A nanobody against an Asp23 family protein

The target is a cell envelope-related Asp23 family protein from Pseudonocardiaceae.

Target sequence: MTAPLADTVAEAVLAHPAVHRLDPGPFGALASYLPGRRVEGVRAAGPGEPVEIGVVLKLGGPVPEVVADLRARVREVAGDVPVDVTVTDVVLAGDD

Starting nanobody, numbered sequentially along the chain: EVQLVESGGGLVQAGGSLRLSCVASGIISNSILMAWYRQPPGNERDWVATILGKYIDYADSVKGRFTVSRDNAKNTLYLQMNSLEPEDTATYYCWDNSGEIWGQGTLVTVSS

This is the structural model for those sequences.
């Protein structure tokens, strides 16, 4: 039983130490819809398809480098596909 | 497609100032993540500053001396560089997240 791609992408993104949370954007549109639930902040239709993620990052390092690392992590699980990363907000390190 | 063109580089004495410009062609998104990098001669590209909306951050080596600003009406990102030191000598590059693209760079040389 294999987890849906959206769950695998979400897990990989949330494992990054600079990620505070996934974020579905100002209109809540960035999500994957699954039976009885949704994965906010990830659009991943399937292997070989482009992936979109939305994130809130922790303040503490060069944001472009975090974004590049996130793209690499997503590609490890989703394949060599286009990965759009939207950073919606930045929060202080160590805060909720 | 977004293209980035840097300008404003040149030769300046230590202690001097320069303002770099990066003109972006294309449509500005609602959440623009851009950055300045620099590549000293014979070295790798180093991060200088990031702008994301109202959030601005700087590398420790330039804090208090460099200021980033943006003019959305002109699609232009600025880097004001004050109190320049010989260690600031580098080719300065603009970077944009929407296409993960770089400009061609503008050379800044700071002499003693």
């Amino acid at each position: 039983m294999t987890a849906p791609l959206a769950d695998t992408v979400a897990e990989a993104v949330l494992a990054h130490p600079a990620v505070h949370r996934l974020d579905p954007g100002p209109f809540g549109a960035l999500a994957s819809y699954l039976p009885g639930r949704r994965v906010e902040g990830v659009r991943a239709a399937g292997p070989g398809e482009p992936v979109e993620i939305g994130v809130v990052l922790k303040l503490g390092g060069p944001v472009p480098e975090v974004v590049a690392d996130l793209r690499a992590r997503v590609r490890e699980v989703a394949g060599d596909v286009p990965v759009d990363v939207t950073v919606t907000d930045v929060v202080l390190a160590g805060d909720d | 497609e977004v293209q980035l063109v840097e300008s404003g580089g040149g030769l300046v004495q230590a202690g001097g100032s320069l303002r770099l410009s990066c003109v972006a062609s294309g449509i500005i998104s609602n959440s623009i993540l851009m950055a300045w990098y620099r590549q000293p001669p014979g070295n790798e590209r180093d991060w200088v500053a990031t702008i994301l909306g109202k959030y601005i951050d700087y590398a420790d080596s330039v804090k208090g001396r460099f200021t980033v600003s943006r003019d959305n009406a002109k699609n232009t990102l600025y880097l004001q560089m004050n109190s320049l030191e010989p260690e600031d000598t580098a080719t300065y590059y603009c970077w944009d997240n929407s296409g993960e693209i770089w400009g061609q760079g503008t050379l800044v040389t700071v002499s003693s």

All structures and outcomes here are a model's predictions, plausible but untested by experiment.

Candidate 1 puts threonine in place of Leu33 and lysine in place of Thr50 in the starting nanobody, the initial working design. Computed binding goes down sharply. Leu33 in CDR1 rests against the target's Val63, and Thr50 in CDR2 against its Pro64. The mutant cannot be placed reliably, perhaps because a shorter side chain and a new charge suit this nonpolar helical surface poorly.

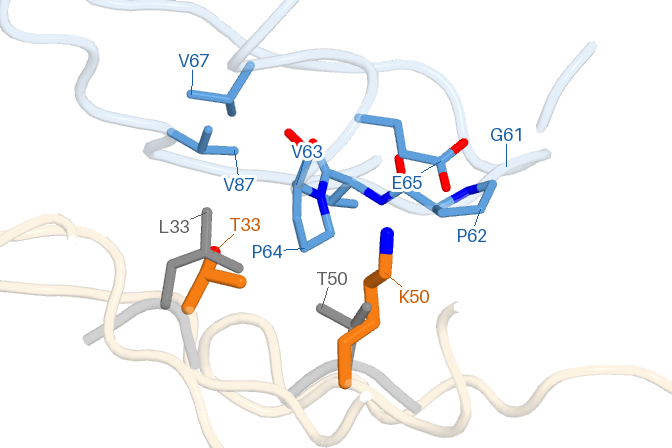
Thr33 and Lys50 overlaid on the earlier complex near target Val63 and Pro64, with old side chains gray, new ones orange and target residues blue. These views use one predicted model apiece and draw its polar contacts as dashes; the discussion ignores those that don't recur across predictions.

Candidate 2 has valine in place of Tyr55 and glutamine in place of Glu100. It is a much poorer predicted binder. Tyr55 in CDR2 covers the target's Leu59 and Val90, while Glu100 in CDR3 forms a salt bridge with its Arg71. Valine lacks the ring's reach and glutamine lacks the charge, so either could explain why the model finds no convincing complex.

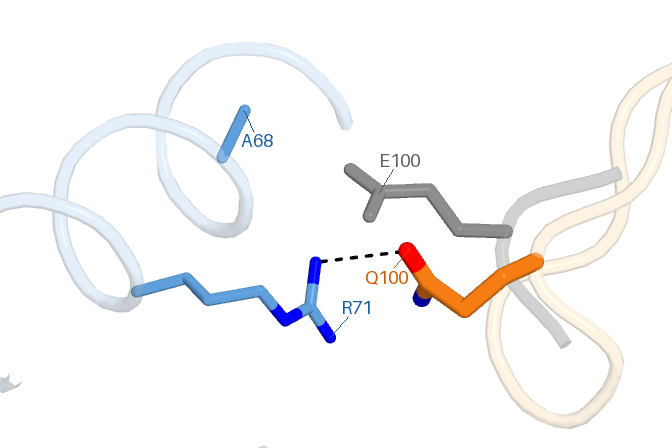
Glutamine in place of Glu100, beside target Ala68 and Arg71.

Candidate 3 carries aspartate in place of both Leu52 and Asn97. The modelled interaction gets far weaker, and the binding geometry becomes uncertain. Leu52 in CDR2 meets the target's Val87, an unfavorable neighbor for a charge. Asn97 in CDR3 hydrogen-bonds to the target's Arg71 and Val85 backbone. Aspartate might suit the arginine, but it gives up the amide's ability to donate a hydrogen bond.

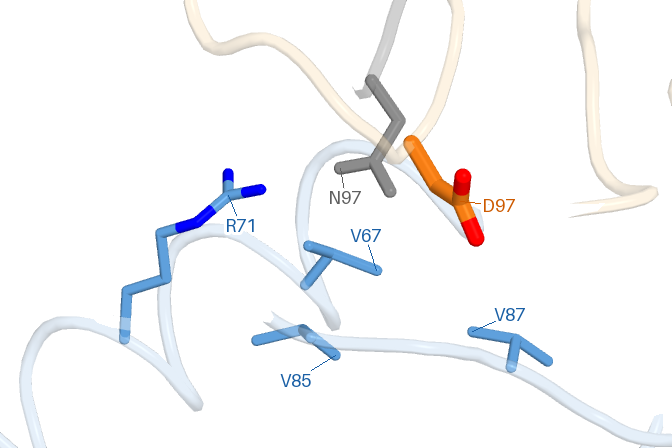
Aspartate in place of Asn97, near target Arg71 and Val85.

Candidate 4 uses isoleucine in place of Leu52 and asparagine in place of Asp57. By the model, it is much less likely to bind, with no dependable placement. Asp57 in CDR2 only grazes the target's Leu59 and Gly61, leaving little obvious contact to lose. Isoleucine branches closer to the backbone than leucine and may fit differently against the target's Val87, though the two effects cannot be separated here.

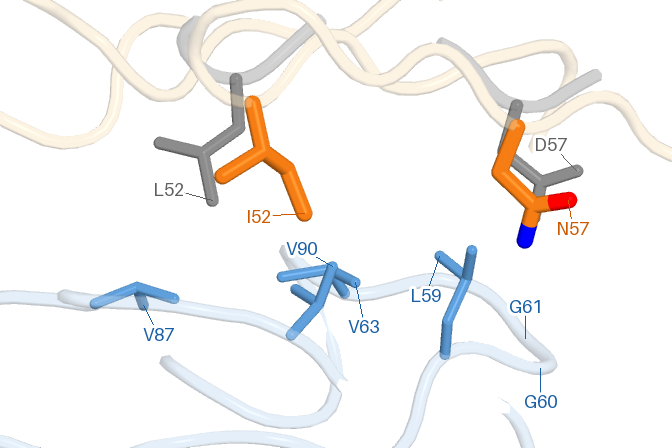
Ile52 and Asn57 near target Leu59, Gly61 and Val87.

Candidate 5 introduces phenylalanine in place of Ser29 and glutamate in place of Asp57. Computed binding goes up. Position 29 in CDR1 makes no lasting contact with either side chain. Glu57, a carbon longer than aspartate, now lies against the target's Pro62 and Val63 and hydrogen-bonds to the Val63 backbone. That extra reach is a plausible explanation, although Phe29 may contribute indirectly. Both mutations enter the working design.

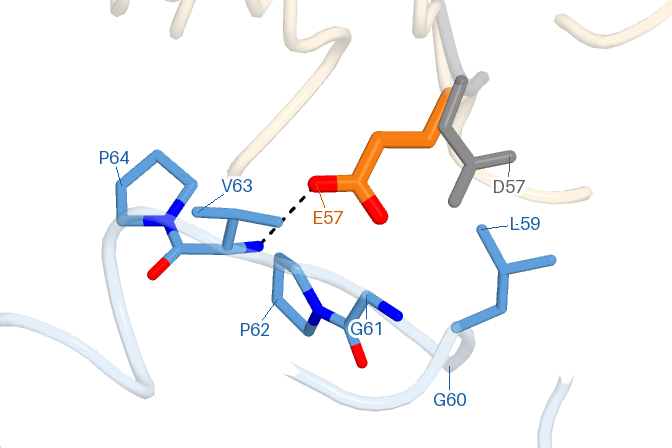
Glutamate in place of Asp57, beside target Pro62 and Val63.

Candidate 6 tries phenylalanine in place of Ile32 and serine in place of Ala35. The result is a far poorer predicted binder whose position on the target is unresolved. Both CDR1 residues make only glancing contact in the working design, Ile32 with the target's Val87 and Ala35 with its Pro64. A rigid ring or a new hydroxyl could disturb the local fit, but such light contacts do not explain so large a loss.

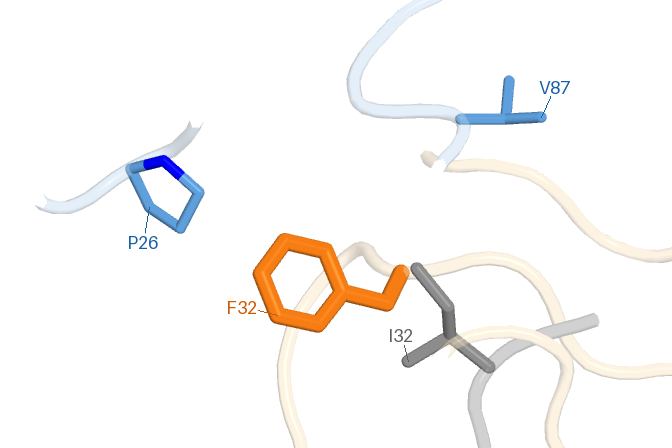
Phenylalanine in place of Ile32, near target Pro26 and Val87.

Candidate 7 has lysine in place of Ile32 and threonine in place of Tyr55. The modelled interaction gets much weaker, and no trustworthy complex emerges. Ile32 offers the target little contact, whereas Tyr55 spans its Leu59 and Val90. Losing that broad aromatic surface seems the likelier cause, though this pair alone cannot establish it.

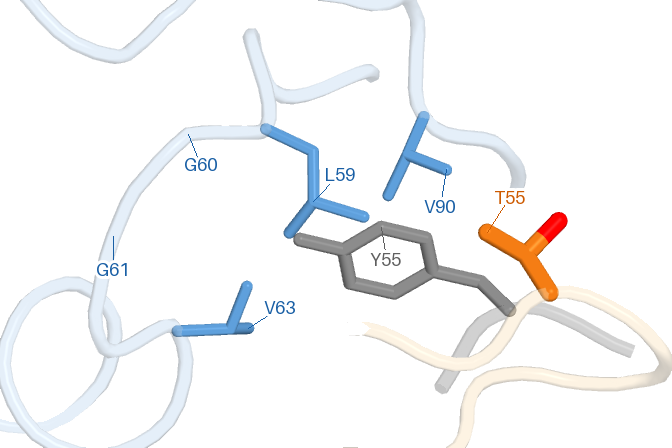
Threonine in place of Tyr55, near target Leu59 and Val90.

Candidate 8 makes a single mutation, valine in place of Tyr55. Computed binding drops steeply, and the model again cannot settle on an arrangement. This isolates position 55 and shows that hydrophobic character alone is insufficient there. Valine is probably too short to cover the target's Leu59 and Val90 as the ring does.

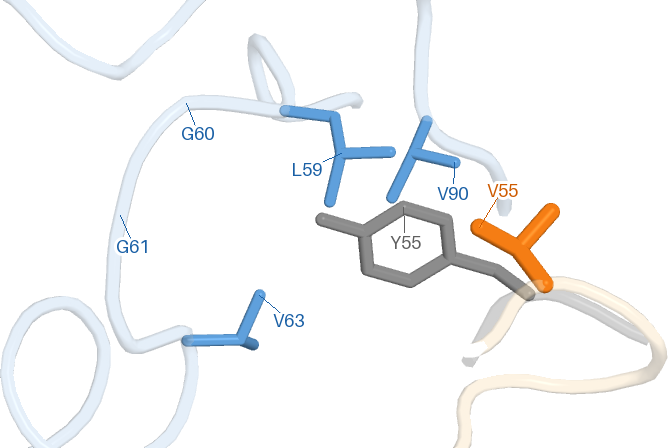
Valine in place of Tyr55, near target Leu59 and Val90.

Candidate 9 combines alanine in place of Leu52 with isoleucine in place of Tyr55. It is far less likely to bind, by the model, and its docking is uncertain. Alanine removes most of the side chain that meets the target's Val87, and isoleucine lacks the flat face presented to its Leu59 and Val90. Together they probably leave this hydrophobic patch poorly covered.

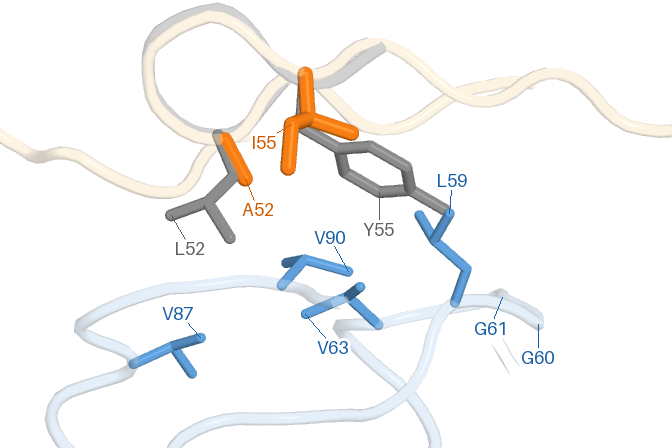
Ala52 and Ile55 overlaid on the earlier complex, near target Leu59, Val87 and Val90.

Candidate 10 puts aspartate in place of Glu57 and lysine in place of Ser98. The modelled interaction gets weaker. In CDR3, where Ser98 has no regular partner, Lys98 forms a salt bridge with the target's Asp84. Asp57, however, loses the contact with the target's Pro62 and Val63, including the backbone hydrogen bond. The new ion pair apparently cannot make up for the shorter acid.

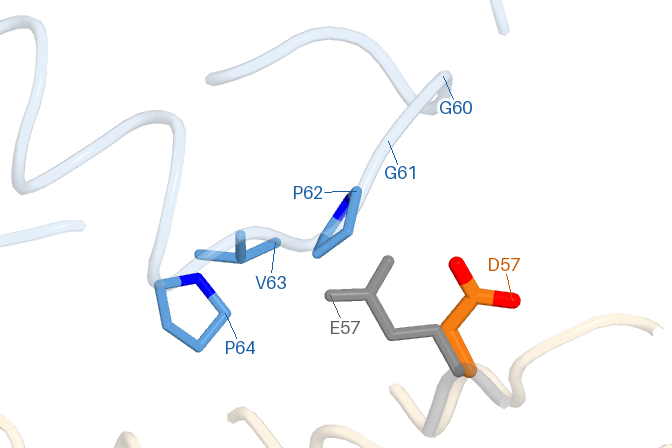
Aspartate in place of Glu57, near target Pro62 and Val63.

Candidate 11 tests valine in place of Glu57 alone. This is a much poorer predicted binder, for which no reliable complex is found. Valine is short and has no side-chain group to accept a hydrogen bond from the target's Val63 backbone. Despite the nonpolar neighbors, this site seems to call for both length and a polar tip.

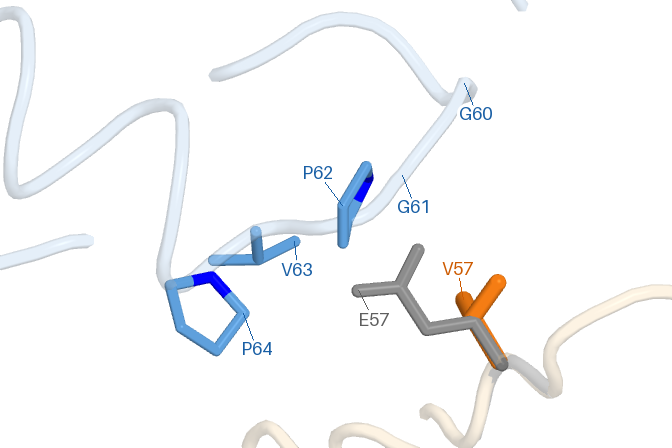
Valine in place of Glu57, overlaid on the earlier complex near target Pro62 and Val63.

Candidate 12 has only methionine in place of Thr50. Computed binding goes down a long way, and the nanobody's placement becomes doubtful. Threonine sits directly against the target's Pro64, and a longer side chain may crowd it. That inference also fits the lysine in candidate 1, suggesting that size matters here even without a charge.

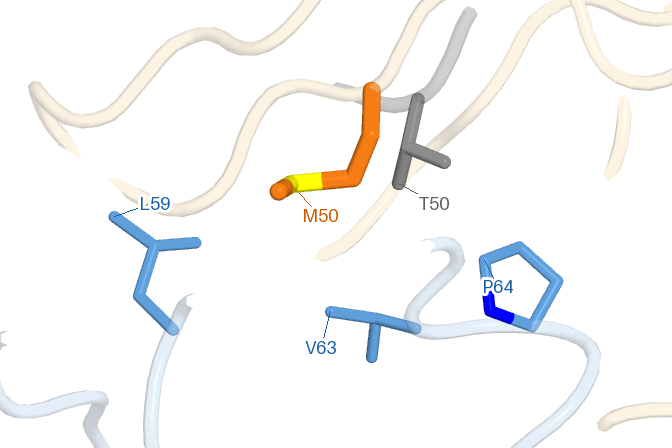
Methionine in place of Thr50, near target Val63 and Pro64.

Candidate 13 pairs valine in place of Ile32 with aspartate in place of Glu57. The model makes it much less likely to bind. The nanobody sits differently, with Val32 losing the faint contact with the target's Val87. Asp57 now touches the target's Leu59 instead of engaging Pro62 and Val63. Glutamate may help hold the orientation, although Val32 could share responsibility for the loss.

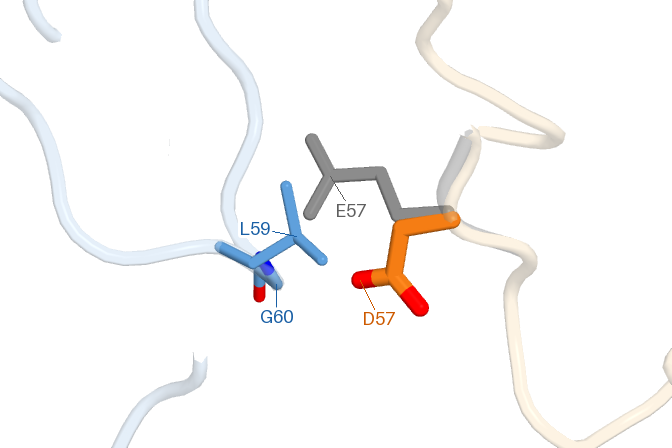
Aspartate in place of Glu57 near target Leu59 and Gly60, with the earlier binder overlaid on the new complex.

Candidate 14 carries lysine in place of Ile32, with nothing else changed. The modelled interaction gets stronger. Isoleucine only brushes the target's Val87 and lysine makes no persistent contact, so the contacts do not explain the gain. A charged, flexible side chain may simply suit the edge of the interface. The result also points to Thr55 as the liability in candidate 7. Lys32 joins the working design.

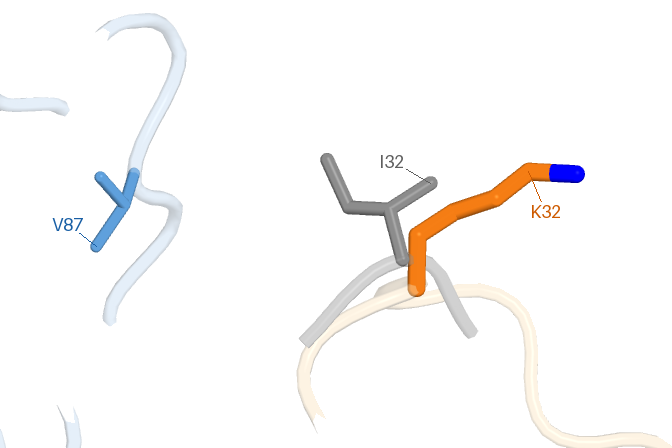
Lysine in place of Ile32, near target Val87.

Candidate 15 tests isoleucine in place of Leu52 by itself. It is a far poorer predicted binder. Ile52 meets the target's Val90 instead of Val87, which the nanobody's Leu33 now touches. Meanwhile, Thr50 loses the target's Pro64, and Glu57 loses both Pro62 and the hydrogen bond to the Val63 backbone. Moving a branch point seems enough to unsettle the neighboring contacts, even with size and hydrophobicity unchanged.

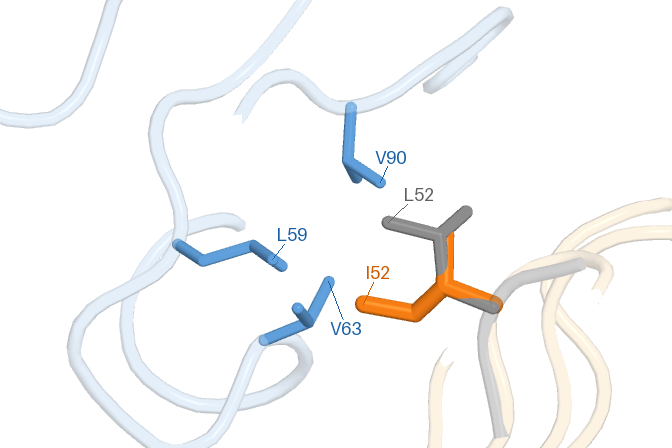
Isoleucine in place of Leu52 near target Leu59, Val63 and Val90, with the earlier binder overlaid on the new complex.

Candidate 16 introduces asparagine in place of Leu33 and aspartate in place of Glu100. Computed binding falls heavily, leaving no credible arrangement. Asparagine brings a polar amide to the spot where leucine meets the target's Val63. Aspartate is shorter than glutamate but keeps the charge that pairs with the target's Arg71, so the lost hydrophobic contact is the likelier explanation.

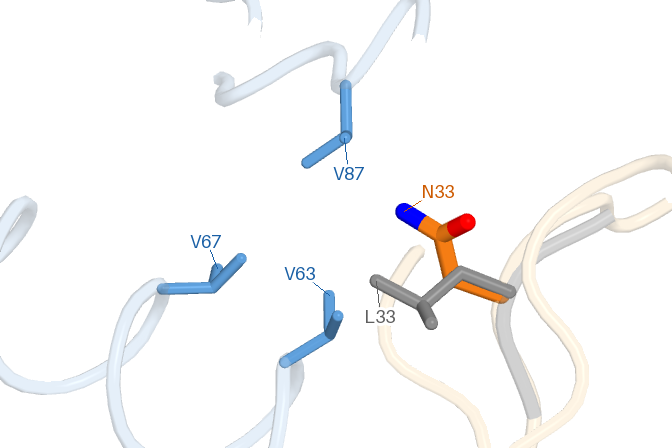
Asparagine in place of Leu33, overlaid on the earlier complex near target Val63, Val67 and Val87.

Candidate 17 uses threonine in place of both Leu33 and Asn97. By the model, binding is much less likely and the geometry is unclear. Thr33 offers the target's Val63 less nonpolar surface, while Thr97 probably cannot link the target's Arg71 and Val85 backbone as the longer amide does. Either mutation could account for the loss.

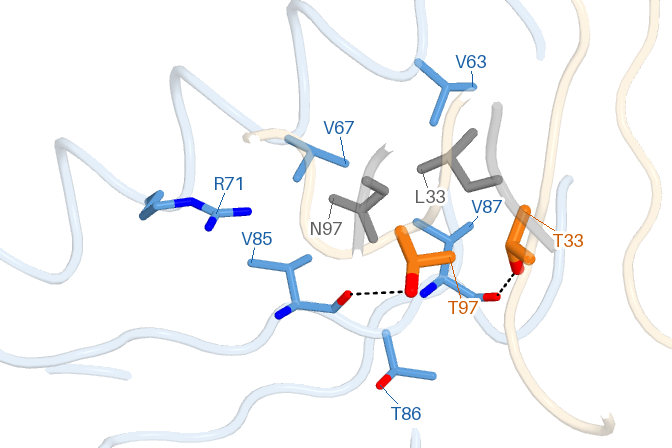
Thr33 and Thr97 near target Val63, Arg71 and Val85.

Candidate 18 has lysine in place of Ser98 and aspartate in place of Glu100. Computed binding goes up. Asp100 keeps the close contact and salt bridge with the target's Arg71, while Lys98 has no consistent partner, unlike in candidate 10. Elsewhere, the nanobody's Ala35 settles against the target's Pro64, and its framework Tyr37 gains contact and a hydrogen bond with the target's Glu65. This suggests a snugger fit, though neither mutation can be credited alone. Both enter the working design.

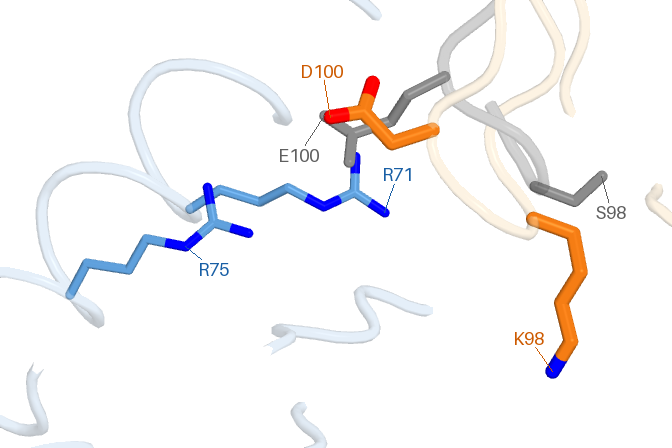
Lys98 and Asp100, shown with target Arg71 and Arg75.

Candidate 18 is the best design overall and a far better predicted binder than the start, with a confidently modelled interface. Its mutations are Phe29, Lys32, Glu57, Lys98 and Asp100.

Final sequence: EVQLVESGGGLVQAGGSLRLSCVASGIIFNSKLMAWYRQPPGNERDWVATILGKYIEYADSVKGRFTVSRDNAKNTLYLQMNSLEPEDTATYYCWDNKGDIWGQGTLVTVSS

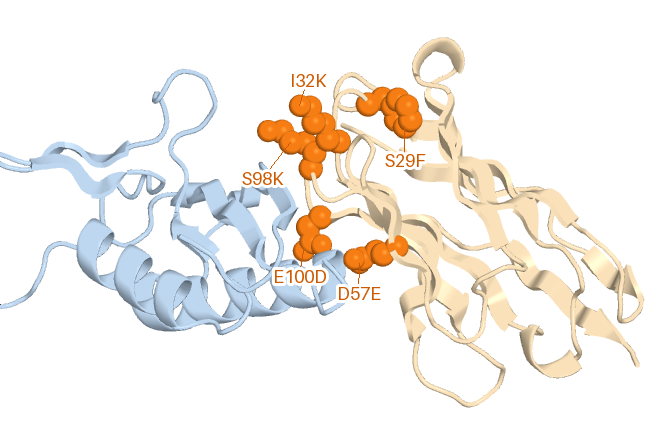
The final complex, with the target pale blue, the nanobody pale orange and side chains that differ from the start as orange spheres.

The predictions favor a closely fitted, mostly nonpolar surface for this target. Its Pro64 is surrounded by the nanobody's Ala35, Tyr37, Trp47, Thr50 and Trp95, with Trp47 also meeting Pro62. The aromatic residues at 37, 47 and 95 are never varied, so their importance is inferred from contacts. Position 50 appears to need a compact side chain. Leucine is preferred at 52 against the target's Val87, and tyrosine at 55 across its Leu59 and Val90. Leucine also suits 33 against the target's Val63, although its replacements appear only in pairs.

For polar contacts, the model favors glutamate at 57 to reach the target's Val63 backbone, asparagine at 97 to link its Arg71 and Val85, and an acid at 100 to pair with Arg71. Lysine is favored at peripheral position 32 without any lasting contact. The changes to avoid, by these predictions, are long side chains at 50, small or beta-branched ones at 52 and 55, short ones at 57, and probably polar ones at 33.